A binder for this site on a bacterial AAA domain-containing protein has to satisfy two kinds of chemistry. One helix exposes tryptophans among small residues, offering nonpolar surface to cover, while the neighboring loops and helices carry charged groups that need partners or access to water.

The target sequence is: MLALHGSPGSGKSTIARALSEALRAADVAHGVIDLDDLSLVHPYPGRSFPRENLRAIWPHYVAAAPDIKVIIPTVFADEHEVDLLREVTPGARLMVCETAAPVAVLKQRVTEREPTDAWRAGLRQWVDVYHARSDHERIRDFQVATHPATVEESVREILRLTGWAA

The starting minibinder, 65 residues long, is: SQVKRMLRDIGVSIDEVKELLDEGDLNFASPYGVLFLGEDNTVYSLTPERQEYEISLEKFKEIVQ

Backbone model:
Amino acid sequence: MLALHGSPGSGKSTIARALSEALRAADVAHGVIDLDDLSLVHPYPGRSFPRENLRAIWPHYVAAAPDIKVIIPTVFADEHEVDLLREVTPGARLMVCETAAPVAVLKQRVTEREPTDAWRAGLRQWVDVYHARSDHERIRDFQVATHPATVEESVREILRLTGWAA
Amino acid sequence: SQVKRMLRDIGVSIDEVKELLDEGDLNFASPYGVLFLGEDNTVYSLTPERQEYEISLEKFKEIVQ
Repeated sequence: MLALHGSPGSGKSTIARALSEALRAADVAHGVIDLDDLSLVHPYPGRSFPRENLRAIWPHYVAAAPDIKVIIPTVFADEHEVDLLREVTPGARLMVCETAAPVAVLKQRVTEREPTDAWRAGLRQWVDVYHARSDHERIRDFQVATHPATVEESVREILRLTGWAA
Repeated sequence: SQVKRMLRDIGVSIDEVKELLDEGDLNFASPYGVLFLGEDNTVYSLTPERQEYEISLEKFKEIVQ
């Protein structure tokens, strides 16, 4: 199981999609579970909600194929949340990849992507909050750059580091 | 209520929000999200899970105070 952890603008969802495309082309059994997709509810119950959804569906993924590879784009708010993810995915070997880019690049990507001034300002501030944290080295197993690296280069590096494909 | 959910989701207390309002600069950020006053006098909050809330500053103050 591979979690993709990173700042706003670092490319977690783009990398997850490209990883899935590469694994599909190699006929490697895999799944993608974006915790944001498990959070589409109103009112929002809080951060335990997508994790409990994952707990409920995890056995179906394990049963779907032997040695299935599962990609989980998410942002861990602290080290404890890594332990909470392990708890809801029993028997999985968790690797955490941090997707990374320079702060200036992250802020530019967020500014170009978001449709409103409110979202642009909010996400730029959150880039700073992310990079002020001192716990990322304790959360990640490895880091992959998404700048200047292309999506293809980042995916190739992740496949090398995980050993999931030739 | 909506305001209580906004504050819970980003991890800020009502007392902290009252202090920010008294200082005249409603702006809070944590690993759980951000809460800020936009130029349109609307209070916004955003989380990593793309949860978003919007409420006018007037209504926000009525509920907090």

All structures and binding effects described here are computed, so however reasonable they look, they remain predictions.

At the start, binder strand residues V34, F36, L46 and P48 lie against the target helix bearing A118, W119 and W126. The binder's first helix meets the target loop around P43, and its loop residues E49 and R50 pair with target R47 and E114. Each step edits the reference, the best binder so far, beginning with this design.

Step 1, D9E/F36Y/E52F, is predicted to bind worse. In the reference, helix residue D9 grazes target Y44, strand residue F36 rests on target A118, and strand residue E52 hydrogen-bonds to target W119. The variant has no reliable pose. An added hydroxyl at 36 or a rigid ring at 52 might fit poorly, but the edits cannot be separated.

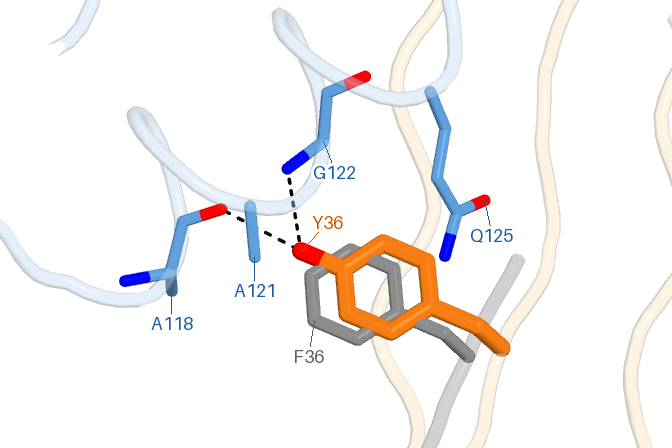
F36Y near target A118, A121, G122 and Q125, with the old side chain gray, the new one orange and target residues blue. Only one of the repeated predictions is pictured each time, with dashes for its possible hydrogen bonds; only those that persist from model to model count as bonds in the text.

Step 2, N27L/L46K, is strongly disfavored by the calculation. Both positions lie on binder strands, where N27 hydrogen-bonds to target Q125 and L46 lies against target W119. Leucine cannot make that hydrogen bond, and lysine brings a charge to a nonpolar contact. Either could explain why no dependable complex emerges.

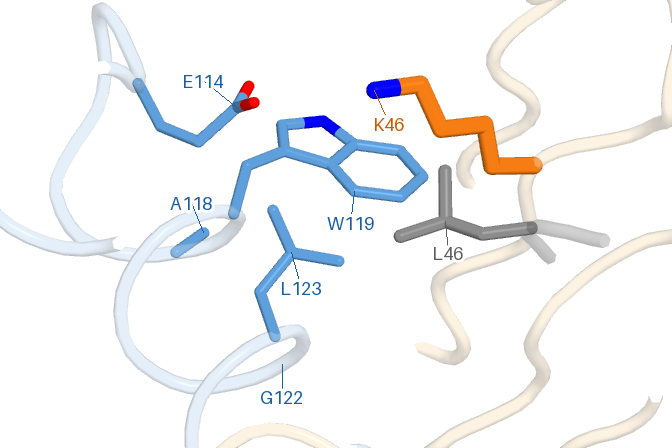
L46K beside target W119, G122 and L123.

Step 3, D9E/E52M, is expected to help, and it becomes the reference. Longer by one methylene, binder E9 reaches target G46 and hydrogen-bonds to the backbone of target R47. Binder M52 gives up the hydrogen bond to target W119 but lies against both that ring and A118, as suits a flexible, nonpolar side chain. Binder L46 also gains target L123, while the first helix shifts its contacts along the target loop and loses the hydrogen bond from R8. Either edit, or both, may supply the gain.

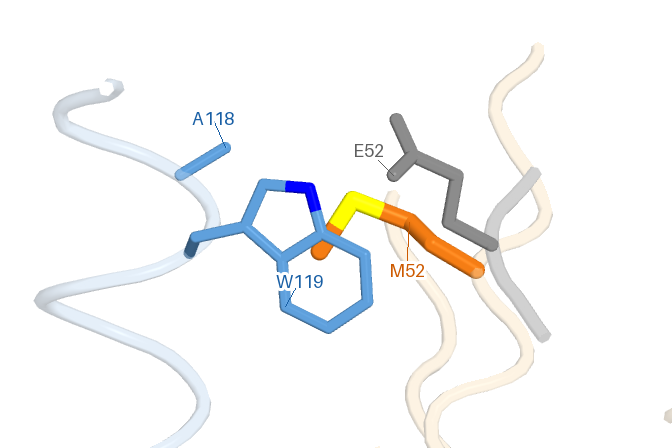
E52M beside target A118 and W119.

Step 4, R50K/E62K, leaves predicted binding about the same, so neither edit is kept. Binder R50 touches target D36 and W119 and forms a salt bridge with E114, whereas lysine retains only the W119 contact. Binder position 62, in the third helix, makes no lasting contact with either side chain. The salt bridge therefore seems dispensable here.

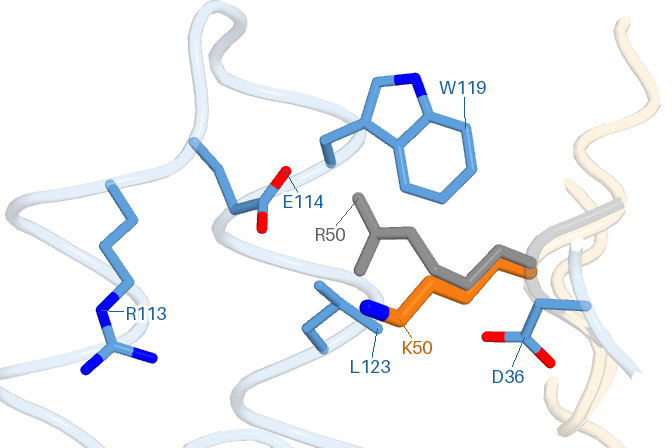
R50K among target D36, E114 and W119.

Step 5, L46I/R50K, is predicted to bind far worse. Binder L46 had been nestled among target W119, G122 and L123, and the variant cannot be placed with confidence. Since R50K was tolerated in step 4, suspicion falls on isoleucine. It is as nonpolar as leucine but branches nearer the backbone, which may suit this surface less well.

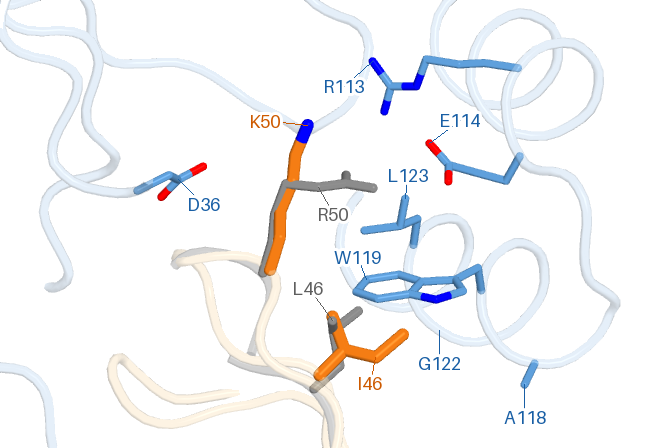
L46I and R50K near target D36, E114, W119, G122 and L123.

Step 6, P31D/L46Q, is expected to hurt badly. In the reference, binder loop residue P31 leans on target A77 and R133. Aspartate removes proline's ring and its restraint on the backbone, while glutamine puts a polar amide in place of binder L46. Both sacrifice nonpolar contact, a possible reason that no reliable pose is found.

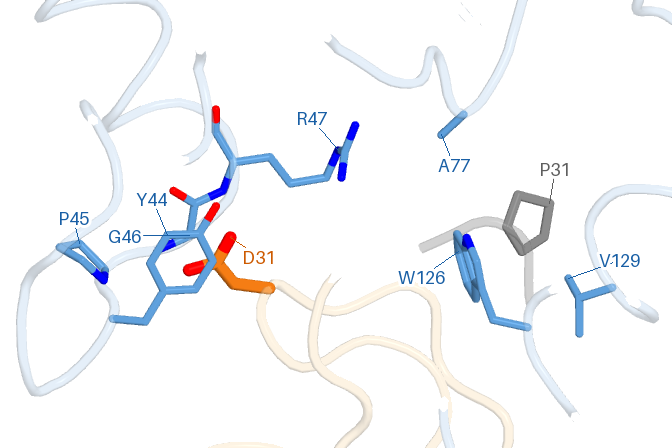
P31D, with the variant laid onto the earlier design's pose, near target A77, W126 and V129.

Step 7, S30A/Y44T, is disfavored by the calculation. On the binder's first strand, residue 30 only brushes target W126 and V129, whether serine or alanine. On its third strand, Y44 covers target A118, which the shorter threonine hardly reaches. Binder L46 also loses target L123. The reduced cover on this helix may outweigh new contacts from binder R5 and P31.

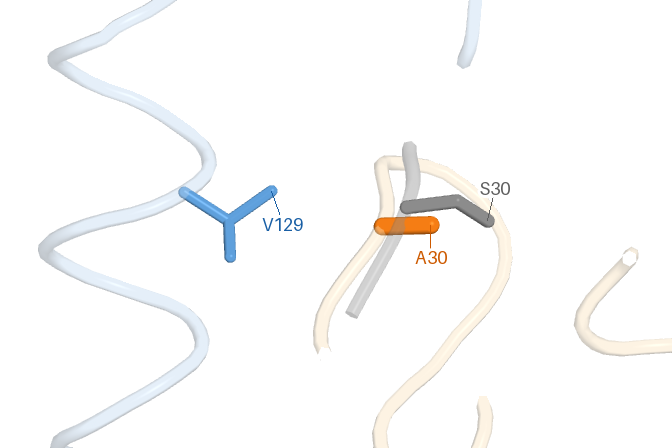
S30A near target V129.

Step 8, Q2R/L46I/R50K, is predicted to bind much worse. Binder Q2, in the first helix, touches target P43 in the reference, but the variant yields no trustworthy pose in which to inspect the arginine. The pair from step 5 is enough to produce such a loss, so little can be learned about Q2R.

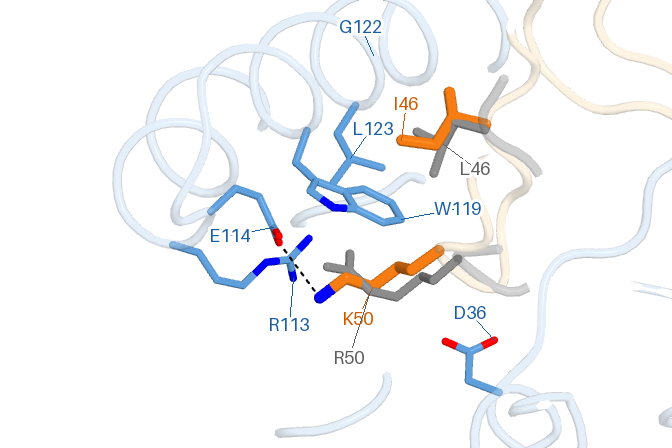
R50K and L46I near target D36, E114, W119, G122 and L123.

Step 9, A29V/P31I, is expected to hurt. Binder strand residue 29 keeps its contact with target Q125 and adds V129, while I31 touches target A77 and R133 as proline did. Nearby, however, binder Y32 loses its hydrogen bond to target D78, and binder V34 loses target Q125. The bulkier side chains may gain local contact at the cost of displacing their neighbors.

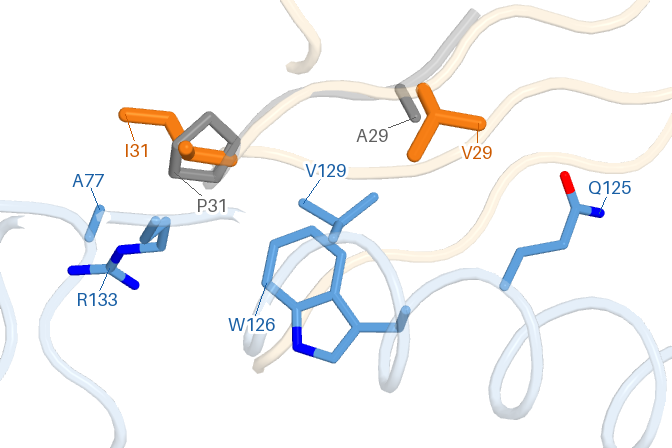
P31I and A29V near target A77, Q125, V129 and R133.

Step 10, R5E/M52Y, is heavily disfavored by the calculation. It reverses the charge of binder helix residue R5, which rests on target P45, and puts a ring where binder M52 fits against target A118 and W119. No convincing pose remains. As in step 1, an aromatic residue at 52 accompanies a loss, but again other changes come with it.

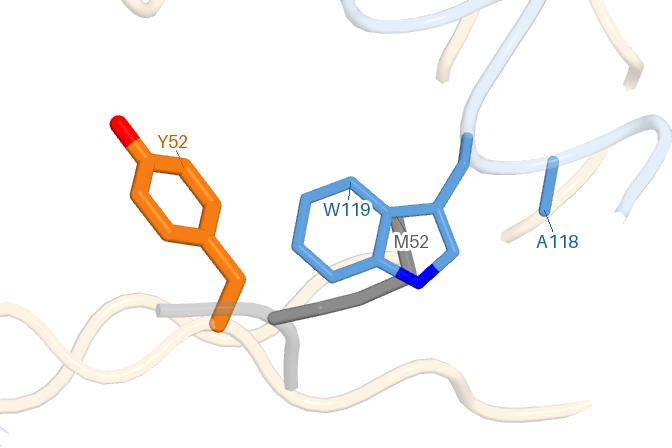
M52Y, with the variant laid onto the earlier design's pose, beside target A118 and W119.

Step 11, Y32H/E49D, makes little difference to predicted binding and is not carried forward. In the binder's loops, H32 keeps target A77 but loses tyrosine's contact with R47 and hydrogen bond to D78. Binder D49 preserves the salt bridge to target R47 and hydrogen bond to target Y44, though it approaches the like charge of target D36. The contacts do not explain why these changes cost so little.

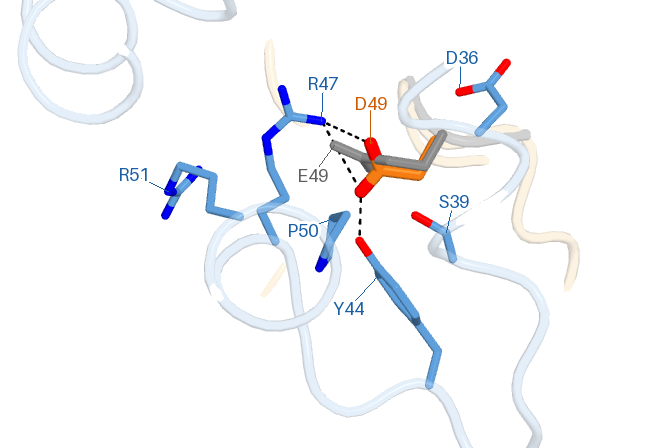
E49D among target D36, Y44 and R47.

Step 12, R5K/E9W/F36M, is predicted to bind far worse. Lysine shortens the binder side chain on target P45, tryptophan removes the carboxylate that bonds to the backbone of target R47, and methionine replaces the flat ring covering target A118, A121 and G122. Without a dependable pose, any of these remains a possible cause.

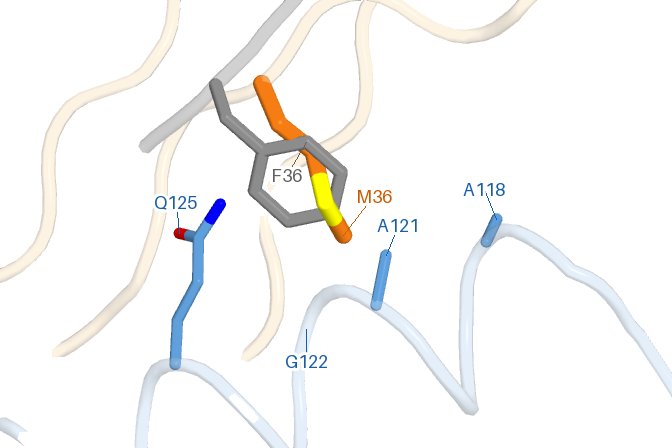
F36M beside target A118, A121 and G122.

Step 13, Q2R/P48T, is strongly favored by the calculation and becomes the reference. Binder R2 touches target P43, as glutamine did. On the third strand, T48 meets target Y44, whereas proline lay against target R47, V75 and W126. Binder L46 gains target W126 and binder P31 gains target V129, while the salt bridges to target R47 and E114 from binder E49 and R50 give way to other pairings. Replacing proline may let the strand settle differently, although the two edits are not tested separately.

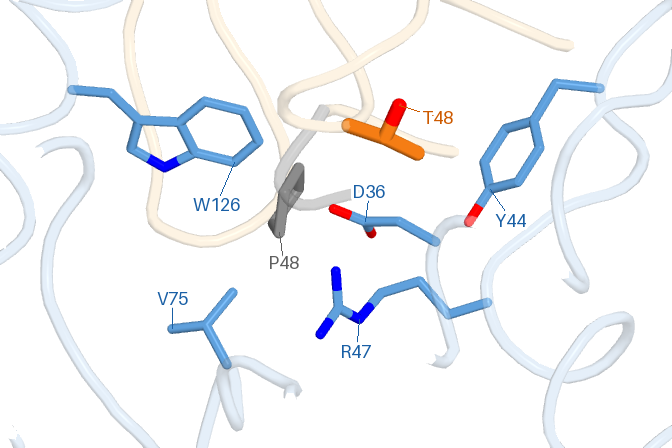
P48T among target Y44, R47, V75 and W126.

Step 14, L46I/R50K on this new reference, is expected to hurt severely. This time a pose is available. Binder I46 touches target W119, G122, L123 and W126, just as leucine does. Binder R50 had paired with target D34, D36 and D37, and of these salt bridges lysine keeps only the one to D37. Binder R5 and A29 also lose contacts. Leucine's shape may matter in ways that its neighbors alone do not reveal, and arginine may matter more in this arrangement.

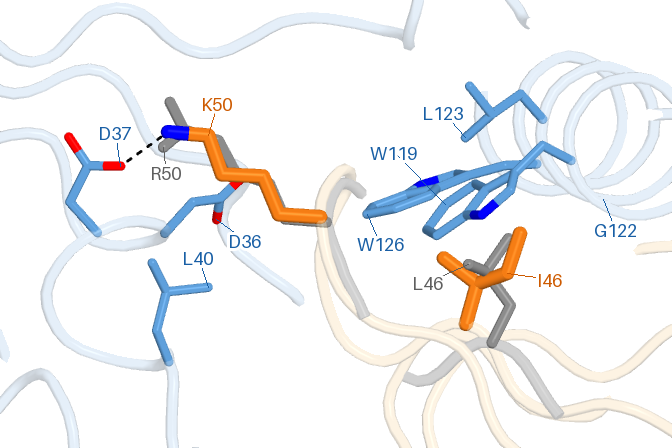
R50K and L46I near target D36, D37, W119, L123 and W126.

Step 15, N27D/F36L/E49T, is predicted to bind much worse. Aspartate lacks the hydrogen-bond donor that binder N27 can offer target Q125, and leucine offers less surface than binder F36. Threonine removes the charge of binder E49, which in this reference pairs with target K12. The variant has no credible pose to distinguish these explanations.

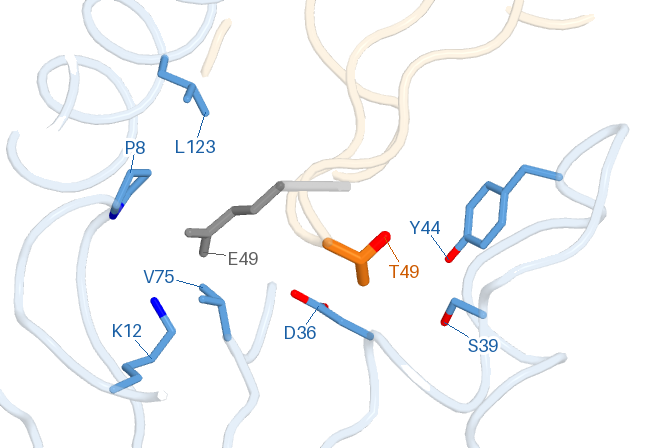
E49T near target P8, K12 and L123.

Step 16, R5S/Y44P/Y53L, is sharply disfavored by the calculation. In the reference, binder R5 and strand residue Y53 hydrogen-bond to the backbone of target P45 and Y44 respectively, while the binder's own Y44 covers target A118. The replacements are all smaller, and proline may also disrupt its strand. No reliable complex is obtained.

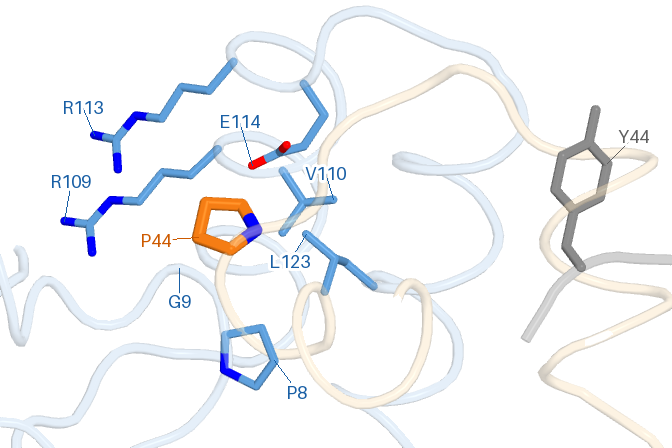
Y44P, with the variant laid onto the earlier design's pose, near target R113, E114 and L123.

Step 17, F28W/S30A/S45I, is predicted to bind better and becomes the reference. Binder strand positions 28 and 45 make no sustained target contact before or after. The backbone at binder A30 and P31 now hydrogen-bonds to target W126, although binder A29, T47 and T48 lose contacts. The edits may act indirectly by adjusting the binder's sheet. S30A also appeared in the disfavored step 7, so it cannot be credited alone.

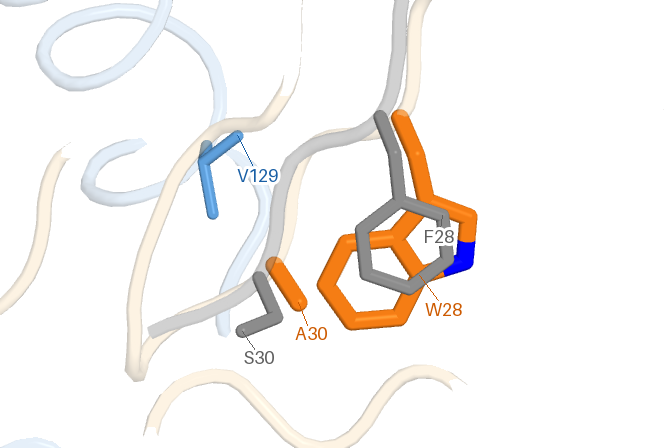
S30A and F28W, with target V129 shown.

This design is the best overall. It carries Q2R/D9E/F28W/S30A/S45I/P48T/E52M, has a confidently modelled interface, and is predicted to bind far better than the start.

Its sequence is: SRVKRMLREIGVSIDEVKELLDEGDLNWAAPYGVLFLGEDNTVYILTTERQMYEISLEKFKEIVQ

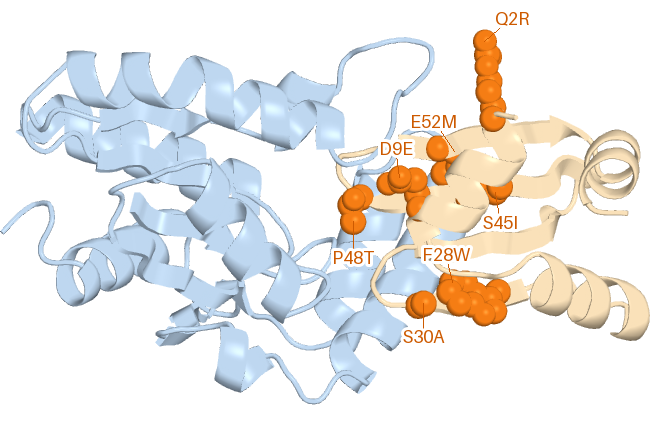
The final complex, with the target pale blue, the binder pale orange and side chains that differ from the start as orange spheres.

The predictions favor a binder that covers the target helix from A118 to W126 with well-fitted nonpolar side chains. Leucine at binder position 46 is the best-supported preference, since every variant replacing it fares far worse, though always with other edits. Around it, the favored design uses V34, aromatic rings at 36 and 44, flexible methionine at 52 and threonine at 48, with A30 and P31 presenting backbone to target W126.

At the edges, the favored binder has arginines at 2 and 5 along the target's P43 loop, E9 reaching target R47, and N27 bonding to target Q125. Binder Y32, E49 and R50 also make polar contacts, but appear more tolerant, and the partners of the last two shift between models. The calculations advise against polar residues or isoleucine at binder position 46 and, less firmly, against rings at 52, added bulk at 29 and 31, and loss of the rings at 36 and 44.